# Side-chain swaps in a minibinder against a NIPSNAP domain-containing protein

This site on a NIPSNAP domain-containing protein posed a mixed chemical problem. Aromatic and aliphatic side chains lay among charged and hydroxyl groups on helices and strands, so a binder had to cover nonpolar surface without leaving buried polar groups unpaired.

Target sequence: MRGEDNMLVEMRTYRITAGKVPEFLKIYQDEGLGIITQYARLRGCWTQDSGTLNSVVFWWAYDDYSHRAAQRERLAADPQWQAFTPRIVPYLEHQESVFLVPAAFCPDV

Starting minibinder, 77 residues: SDKEEYKALIKEAYELMVEIDKTKDPDEKERLLRKLHVFDPLDVYFDGPVESFSEEQIQKALKGYREKFEKEEKALN

The predicted pose of the binder on its target:
């Protein structure tokens, strides 16, 4: 996971309707991923095997808070993204967002 | 409307993000970051344009914001 110097990571955690994680991930992969990756750098995506069940975690990298704000505004204005988000909203029971700043020893993300 | 209120608050949060990046003083930056986190309920509930979400989702997000704002306001008093 080396390559880019990232100053800010947004960890988004989605709790998905029970039994629907594979369906959510397929829709996201097929219809959303190619859009959002034009605006943000995907550094990881996991399903939680413990803790809160039916949870999917995304790591999105940005240069800084200003970059994140600008890119999210551009994403929100993208008609393809606007058409995509209704496809996943019904699956989302809960969303959380946490901003992470890498420690000095953190590998590249 | 609730959607217009939501949009205005998101814009305010984005402007604050720019201010945080310009701020060098650690104490002022910490104050701004605490202010930014009051907006977390708005950003957490929506991953896209407000038109993509139901009125109930928007109302829940605004409720979360108002509750967090009131909690932070009480902590300062």
């Amino acid at each position: 996971m080396r390559g880019e110097d990232n100053m800010l990571v947004e960890m988004r955690t989605y709790r998905i309707t029970a039994g629907k994680v594979p369906e959510f991930l397929k829709i996201y992969q097929d219809e959303g991923l190619g859009i959002i990756t034009q605006y943000a750098r995907l550094r990881g995506c996991w399903t939680q095997d413990s803790g809160t069940l039916n949870s999917v975690v995304f790591w999105w990298a940005y240069d800084d808070y200003s970059h994140r704000a600008a890119q999210r505004e551009r994403l929100a204005a993208d008609p393809q993204w606007q058409a995509f988000t209704p496809r996943i909203v019904p699956y989302l029971e809960h969303q959380e967002s946490v901003f992470l700043v890498p420690a000095a020893f953190c590998p590249d993300v | 409307s609730d959607k217009e209120e939501y949009k205005a608050l998101i814009k305010e949060a984005y402007e604050l993000m720019v201010e945080i990046d310009k701020t060098k003083d650690p104490d002022e930056k910490e104050r701004l970051l605490r202010k930014l986190h009051v907006f977390d309920p708005l950003d957490v509930y929506f991953d896209g344009p407000v038109e993509s979400f139901s009125e109930e989702q928007i109302q829940k997000a605004l409720k979360g914001y108002r509750e967090k704002f009131e909690k932070e306001e009480k902590a300062l008093n």

Every structure and outcome here reflects a computed view of the interface, not a laboratory measurement. Each trial altered the working design, meaning the best design up to that point. Target residues are labelled as such, and all others belong to the binder.

## Trial 1: L to P at position 33, L to I at 36, F to S at 46, F to I at 53

Against the starting design, this variant lost heavily on predicted affinity. L33 and L36 had rested against target Y65 and F53 against target V89, while F46 grazed target R12, R72 and Q95. The variant could not be placed reliably. Proline may have disrupted the binder's second helix, although its effect was not isolated.

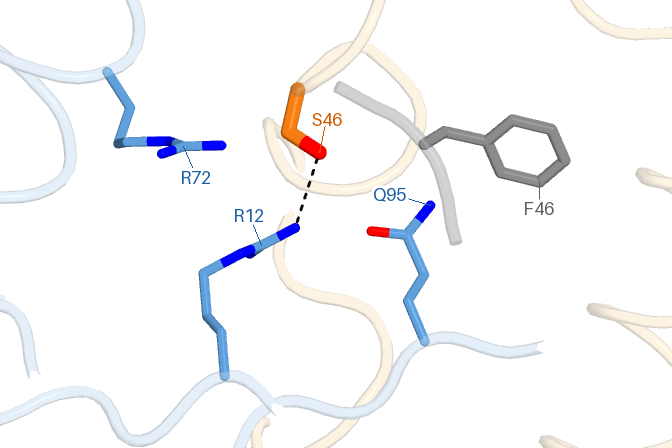
F to S at position 46 near target R12, R72 and Q95, with the old binder overlaid on the new pose (old side chain gray, new orange, target residues blue). Dashes in these pictures mark polar contacts in a single prediction; some don't hold up in repeat predictions, and the text doesn't count them.

## Trial 2: M to I at position 17, Y to A at 45

One would expect this variant to bind far more weakly than the working design. M17 had nestled among target Y65, R68, A69 and F99, whereas Y45 had no consistent partner. The new binding mode was uncertain, but the old contacts made the loss of methionine the likelier cause.

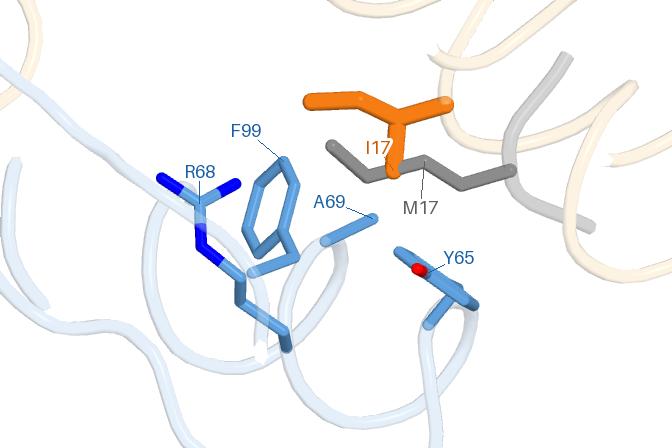
M to I at position 17, with target Y65, R68, A69 and F99.

## Trial 3: S to N at position 52

The predicted outcome of S to N was no real change in binding. Asparagine preserved serine's hydrogen bond to target T85, added another to the backbone of target Q82 and touched target P86. The extra contacts brought no evident benefit, and the swap was not kept.

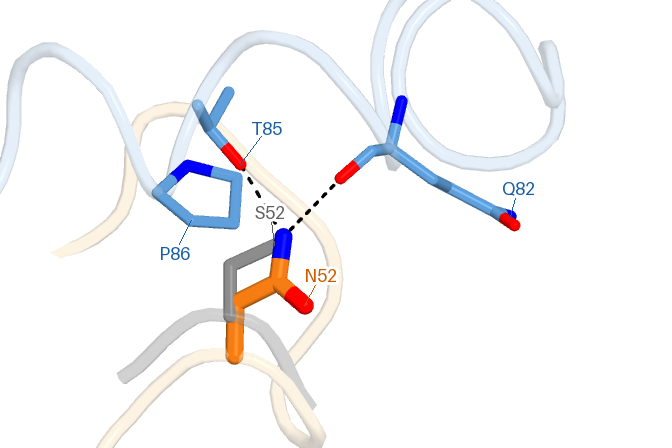
S to N at position 52, with target Q82, T85 and P86.

## Trial 4: L to K at position 33, V to M at 44, G to D at 48, P to I at 49

This variant lost to the working design on predicted affinity. L33 had lain against target Y65 and P49 against target Q82, while V44 and G48 made only glancing contacts. A charge beside the tyrosine ring or a less flexible loop could have been responsible, but no dependable arrangement emerged to distinguish them.

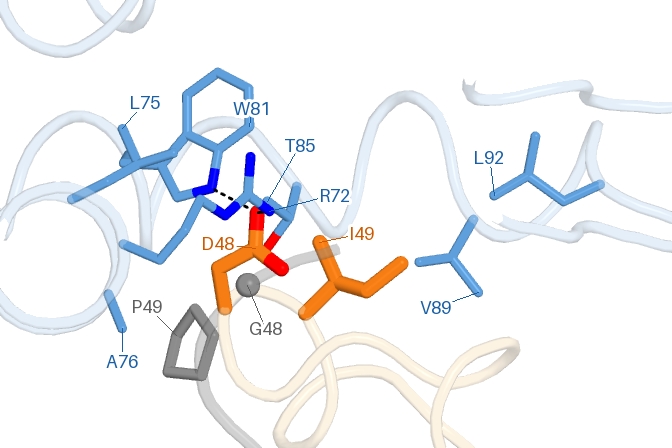
G to D at position 48 and P to I at 49, with target R72, A76, W81 and T85.

## Trial 5: P to G at position 49

The glycine variant was expected to bind more tightly, and it became the working design. Proline's contact with target Q82 disappeared and glycine found no lasting replacement, so these contacts did not explain the gain. Removing the proline ring may have let the loop settle more comfortably.

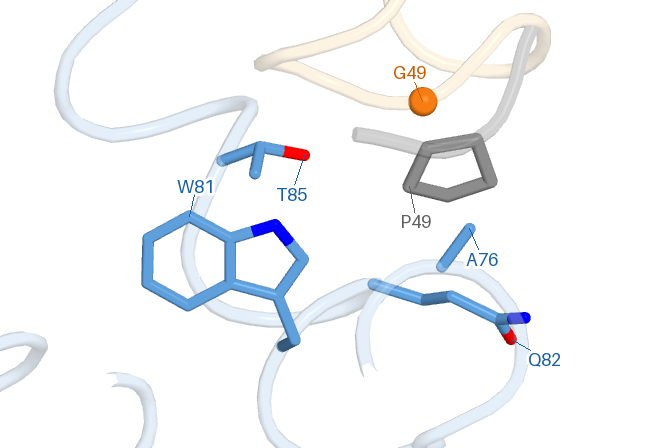
P to G at position 49, with target A76, W81, Q82 and T85.

## Trial 6: D to K at position 40, D to G at 47, S to N at 52, E to K at 73

The computed outcome was a gain in binding, and all four swaps were carried forward. D40 had lacked a stable partner, but the longer K40 reached target S97 and hydrogen-bonded to it. N52 added a bond to the backbone of target Q82, while position 73 stayed off the interface.

G47 gave up aspartate's salt bridges to target R12 and R72 and a backbone bond to target W81. Those interactions were apparently dispensable in this combination, though no single swap could be credited.

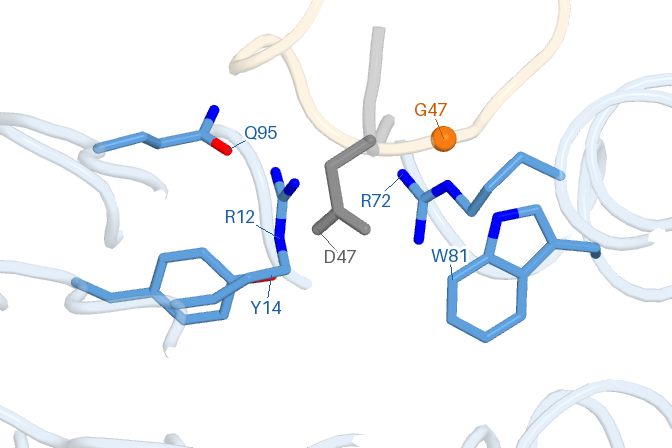
D to G at position 47, with target R12, Y14, R72, W81 and Q95.

## Trial 7: K to F at position 40, D to T at 43

Against the working design, this pair lost on modelled affinity. F40 leaned on target F99 in place of lysine's hydrogen bond to target S97. D43 had formed a salt bridge with target R68 despite the nearby negative charge of target E10, whereas T43 only brushed target R12. The aromatic contact apparently failed to repay the lost polar interactions.

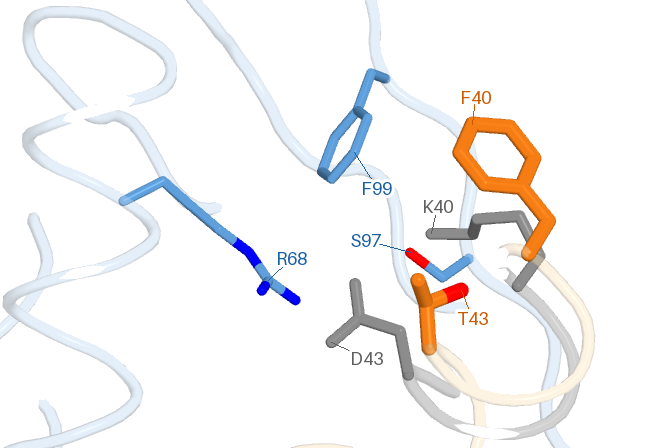
K to F at position 40 and D to T at 43, with target R68, S97 and F99.

## Trial 8: Y to L at position 45, F to A at 46

One would expect tighter binding from this variant, which became the working design. Y45 had only skimmed target Q95, and F46 target R72. L45 remained loosely engaged, but the backbone of A46 hydrogen-bonded to target Q95. Shedding poorly packed rings may have allowed the main chain a closer approach.

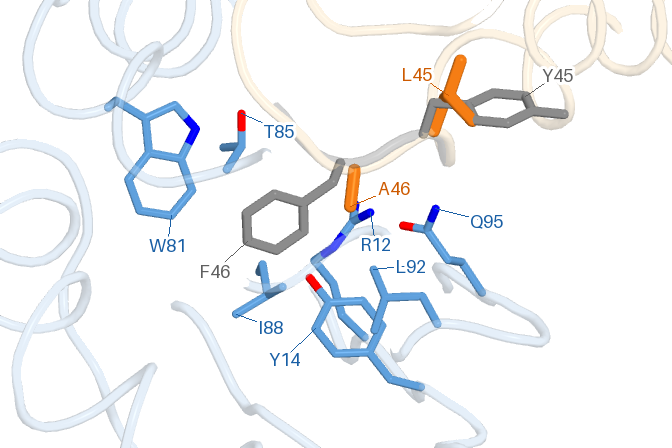
Y to L at position 45 and F to A at 46, with target R12, Y14, W81 and Q95.

## Trial 9: Y to R at position 14, D to V at 43, L to I at 45, N to R at 52

The outcome was a large predicted loss of binding. R14 retained tyrosine's packing against target A69 and E73 and added a salt bridge to the latter. However, V43 lost the bridge to target R68, R52 lost the bond to target T85, and I45 had no regular partner. V18 also left target S66, and K40 lost its bond to target S97. Together these losses probably outweighed the new ion pair.

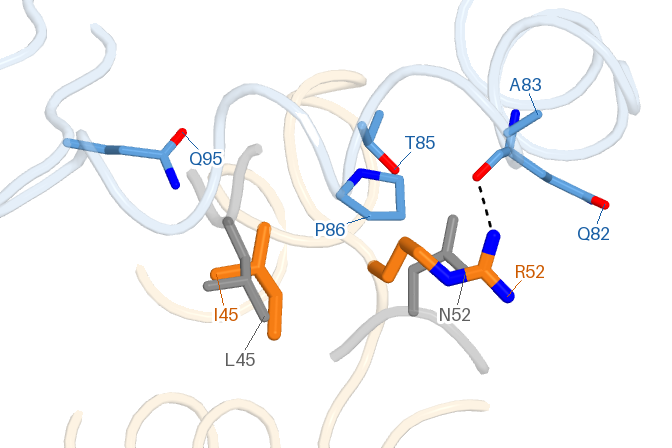
N to R at position 52 and L to I at 45, with target Q82, T85, P86 and Q95.

## Trial 10: Y to N at position 14, V to L at 44

This variant fell far behind the working design on predicted affinity. N14 still touched target A69 but no longer target E73. L44 kept the backbone bond to target R12 while losing valine's packing along target Q95, E96 and S97. Reduced coverage of either the helix or the strand could have contributed.

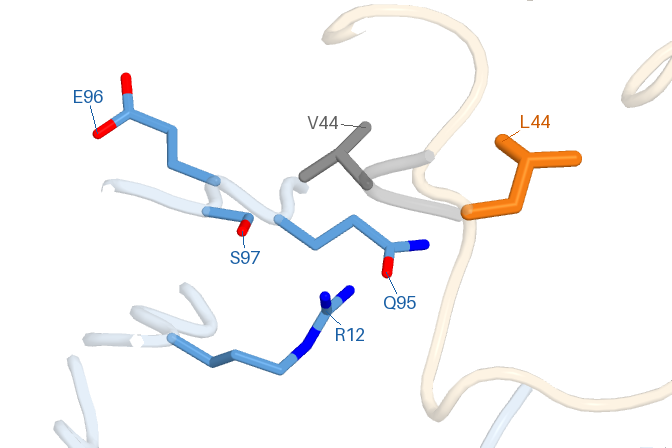
V to L at position 44, with target R12, Q95, E96 and S97.

## Trial 11: I to M at position 20, L to P at 33, V to I at 44, G to A at 48

This variant was expected to bind much more weakly than the working design. M20 stayed against target Y65, but P33 lost that contact. I44 no longer reached target S97, and K40 lost its bond to that residue's backbone. A48 touched target T85 without glycine's backbone hydrogen bond. Proline, which lacks the amide hydrogen that helices rely on, was again a plausible but unproven cause.

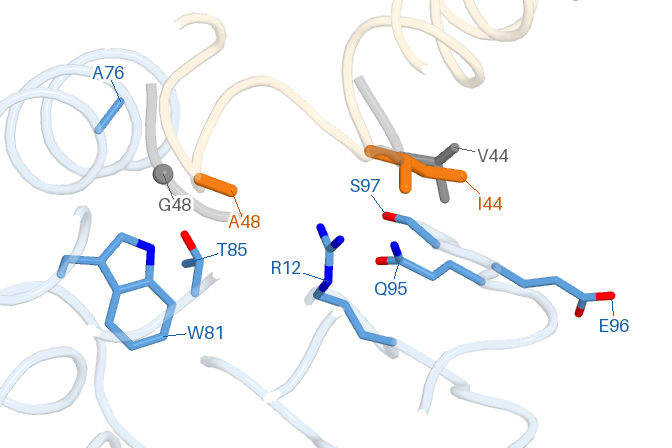
V to I at position 44 and G to A at 48, with target R12, T85, Q95, E96 and S97.

## Trial 12: M to I at position 17

The computed outcome of M to I alone was a large loss of binding. Methionine had fitted among target Y65, R68, A69 and F99, and with isoleucine the binder had no trustworthy placement. Hydrophobicity seemed insufficient here, perhaps because only a long, unbranched side chain could follow the surface. This swap could also have accounted for trial 2.

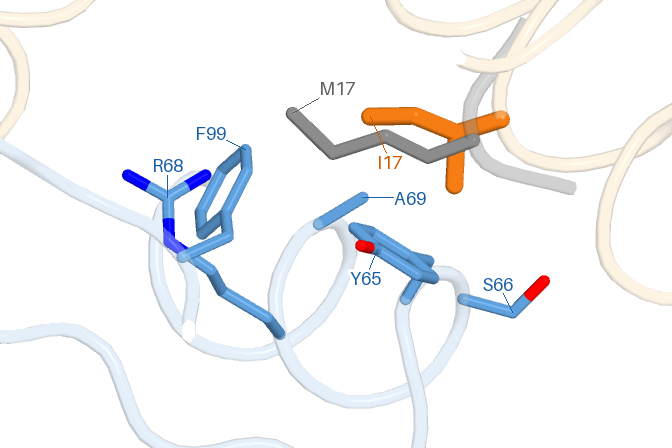
M to I at position 17, with target Y65, S66, R68, A69 and F99.

## Trial 13: Y to L at position 14, V to A at 18, D to N at 21, D to Y at 43

Against the working design, this variant lost heavily on computed affinity. D21 had hydrogen-bonded to the backbone of target Y65 and S66 and to that serine's side chain. A carboxylate suits the start of a helix, which may have offset repulsion from target D64. The swaps also altered the partners of target A69, E73, S66 and R68, and the uncertain geometry left the cause unresolved.

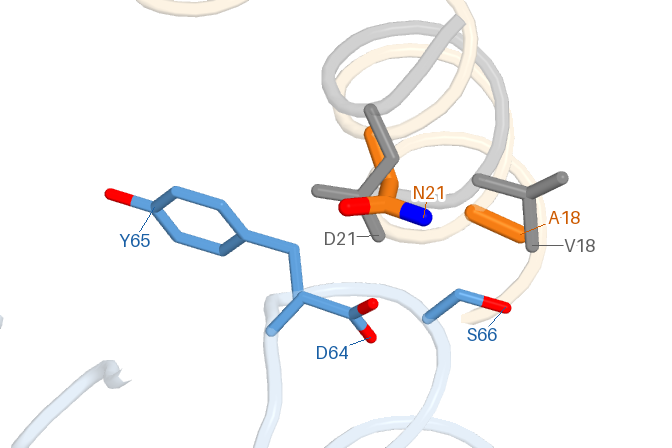
D to N at position 21 and V to A at 18, with target D64, Y65 and S66.

## Trial 14: V to L at position 44, G to S at 47, G to M at 48, F to L at 53

One would expect this variant to bind about as tightly as the working design, which was retained. L44 preserved valine's contacts this time, suggesting that position 14 had mattered more in trial 10. S47 added a hydrogen bond to target R72 and touched target L75. M48 exchanged a backbone bond to target T85 for packing against target T85 and V89, and position 53 remained unengaged. Gains and costs may have cancelled.

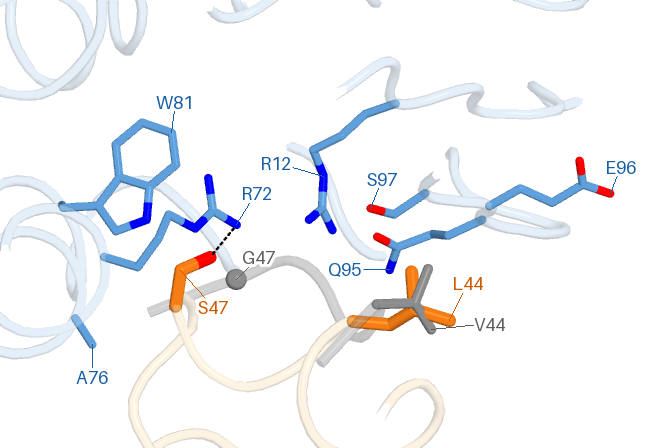
V to L at position 44 and G to S at 47, with target R12, R72, W81 and Q95.

## Trial 15: A to K at position 13, F to L at 53

The predicted outcome was a steep loss of binding. Neither original residue had held a steady contact, nor did L53, but K13 brought positive charge close to target R68. D43 lost its bridge to that arginine, and K40 left target S97 to pair with target E96. Since L53 had been tolerated in trial 14, repulsion from K13 was the likelier explanation.

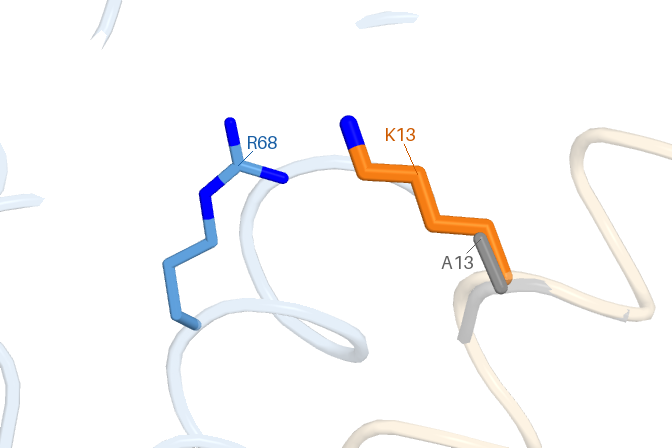
A to K at position 13, with target R68.

## Trial 16: Y to W at position 14, I to W at 20, D to W at 43, N to L at 52

This variant trailed the working design by a wide margin on predicted affinity. Y14 had covered target A69 and E73, and I20 target Y65, while D43 and N52 supplied polar links to target R68, Q82 and T85. No reliable complex was obtained, so crowding by tryptophan and the loss of polar partners both remained conjectures.

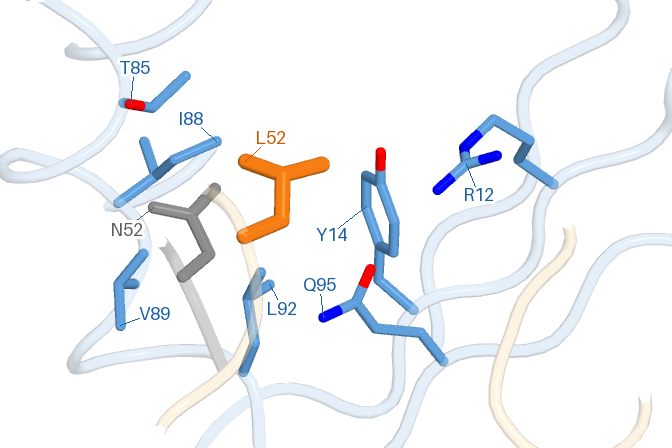
N to L at position 52, with target T85, I88, V89 and L92 and the old binder overlaid on the new pose.

## The final design and the target's preferences

The best design came from trial 8 and was predicted to bind far better than the start. It carried D to K at position 40, Y to L at 45, F to A at 46, D to G at 47, P to G at 49 and S to N at 52.

Final sequence: SDKEEYKALIKEAYELMVEIDKTKDPDEKERLLRKLHVFKPLDVLAGGGVENFSEEQIQKALKGYREKFEKEKKALN

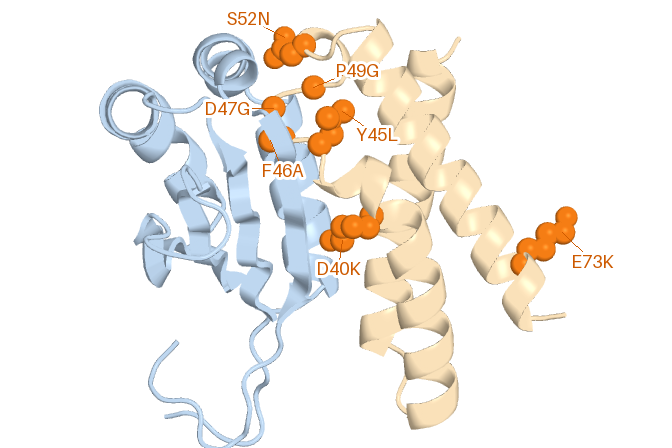
The final complex, with the target pale blue, the binder pale orange and side chains that differ from the start as orange spheres.

The predictions favored a nonpolar cluster of M17, I20, L33 and L36 around target Y65, flanked by Y14 on target A69 and E73 and V18 on target S66. Among these, only the preference for methionine over isoleucine was isolated. The favored polar partners were D21 at the start of the target helix, K40 at target S97 and D43 at target R68, with serine or asparagine at position 52 for target T85.

Along the target strand, valine or possibly leucine suited position 44. The following loop fared best with small residues at positions 46 to 49, whose backbone bonded to target Q95, W81, T85 and A76, although S47 and M48 were tolerated together. The predictions disfavored isoleucine at 17 and, on evidence from combined swaps, proline or lysine at 33, positive charge at 13, and replacement of Y14, D21 or D43.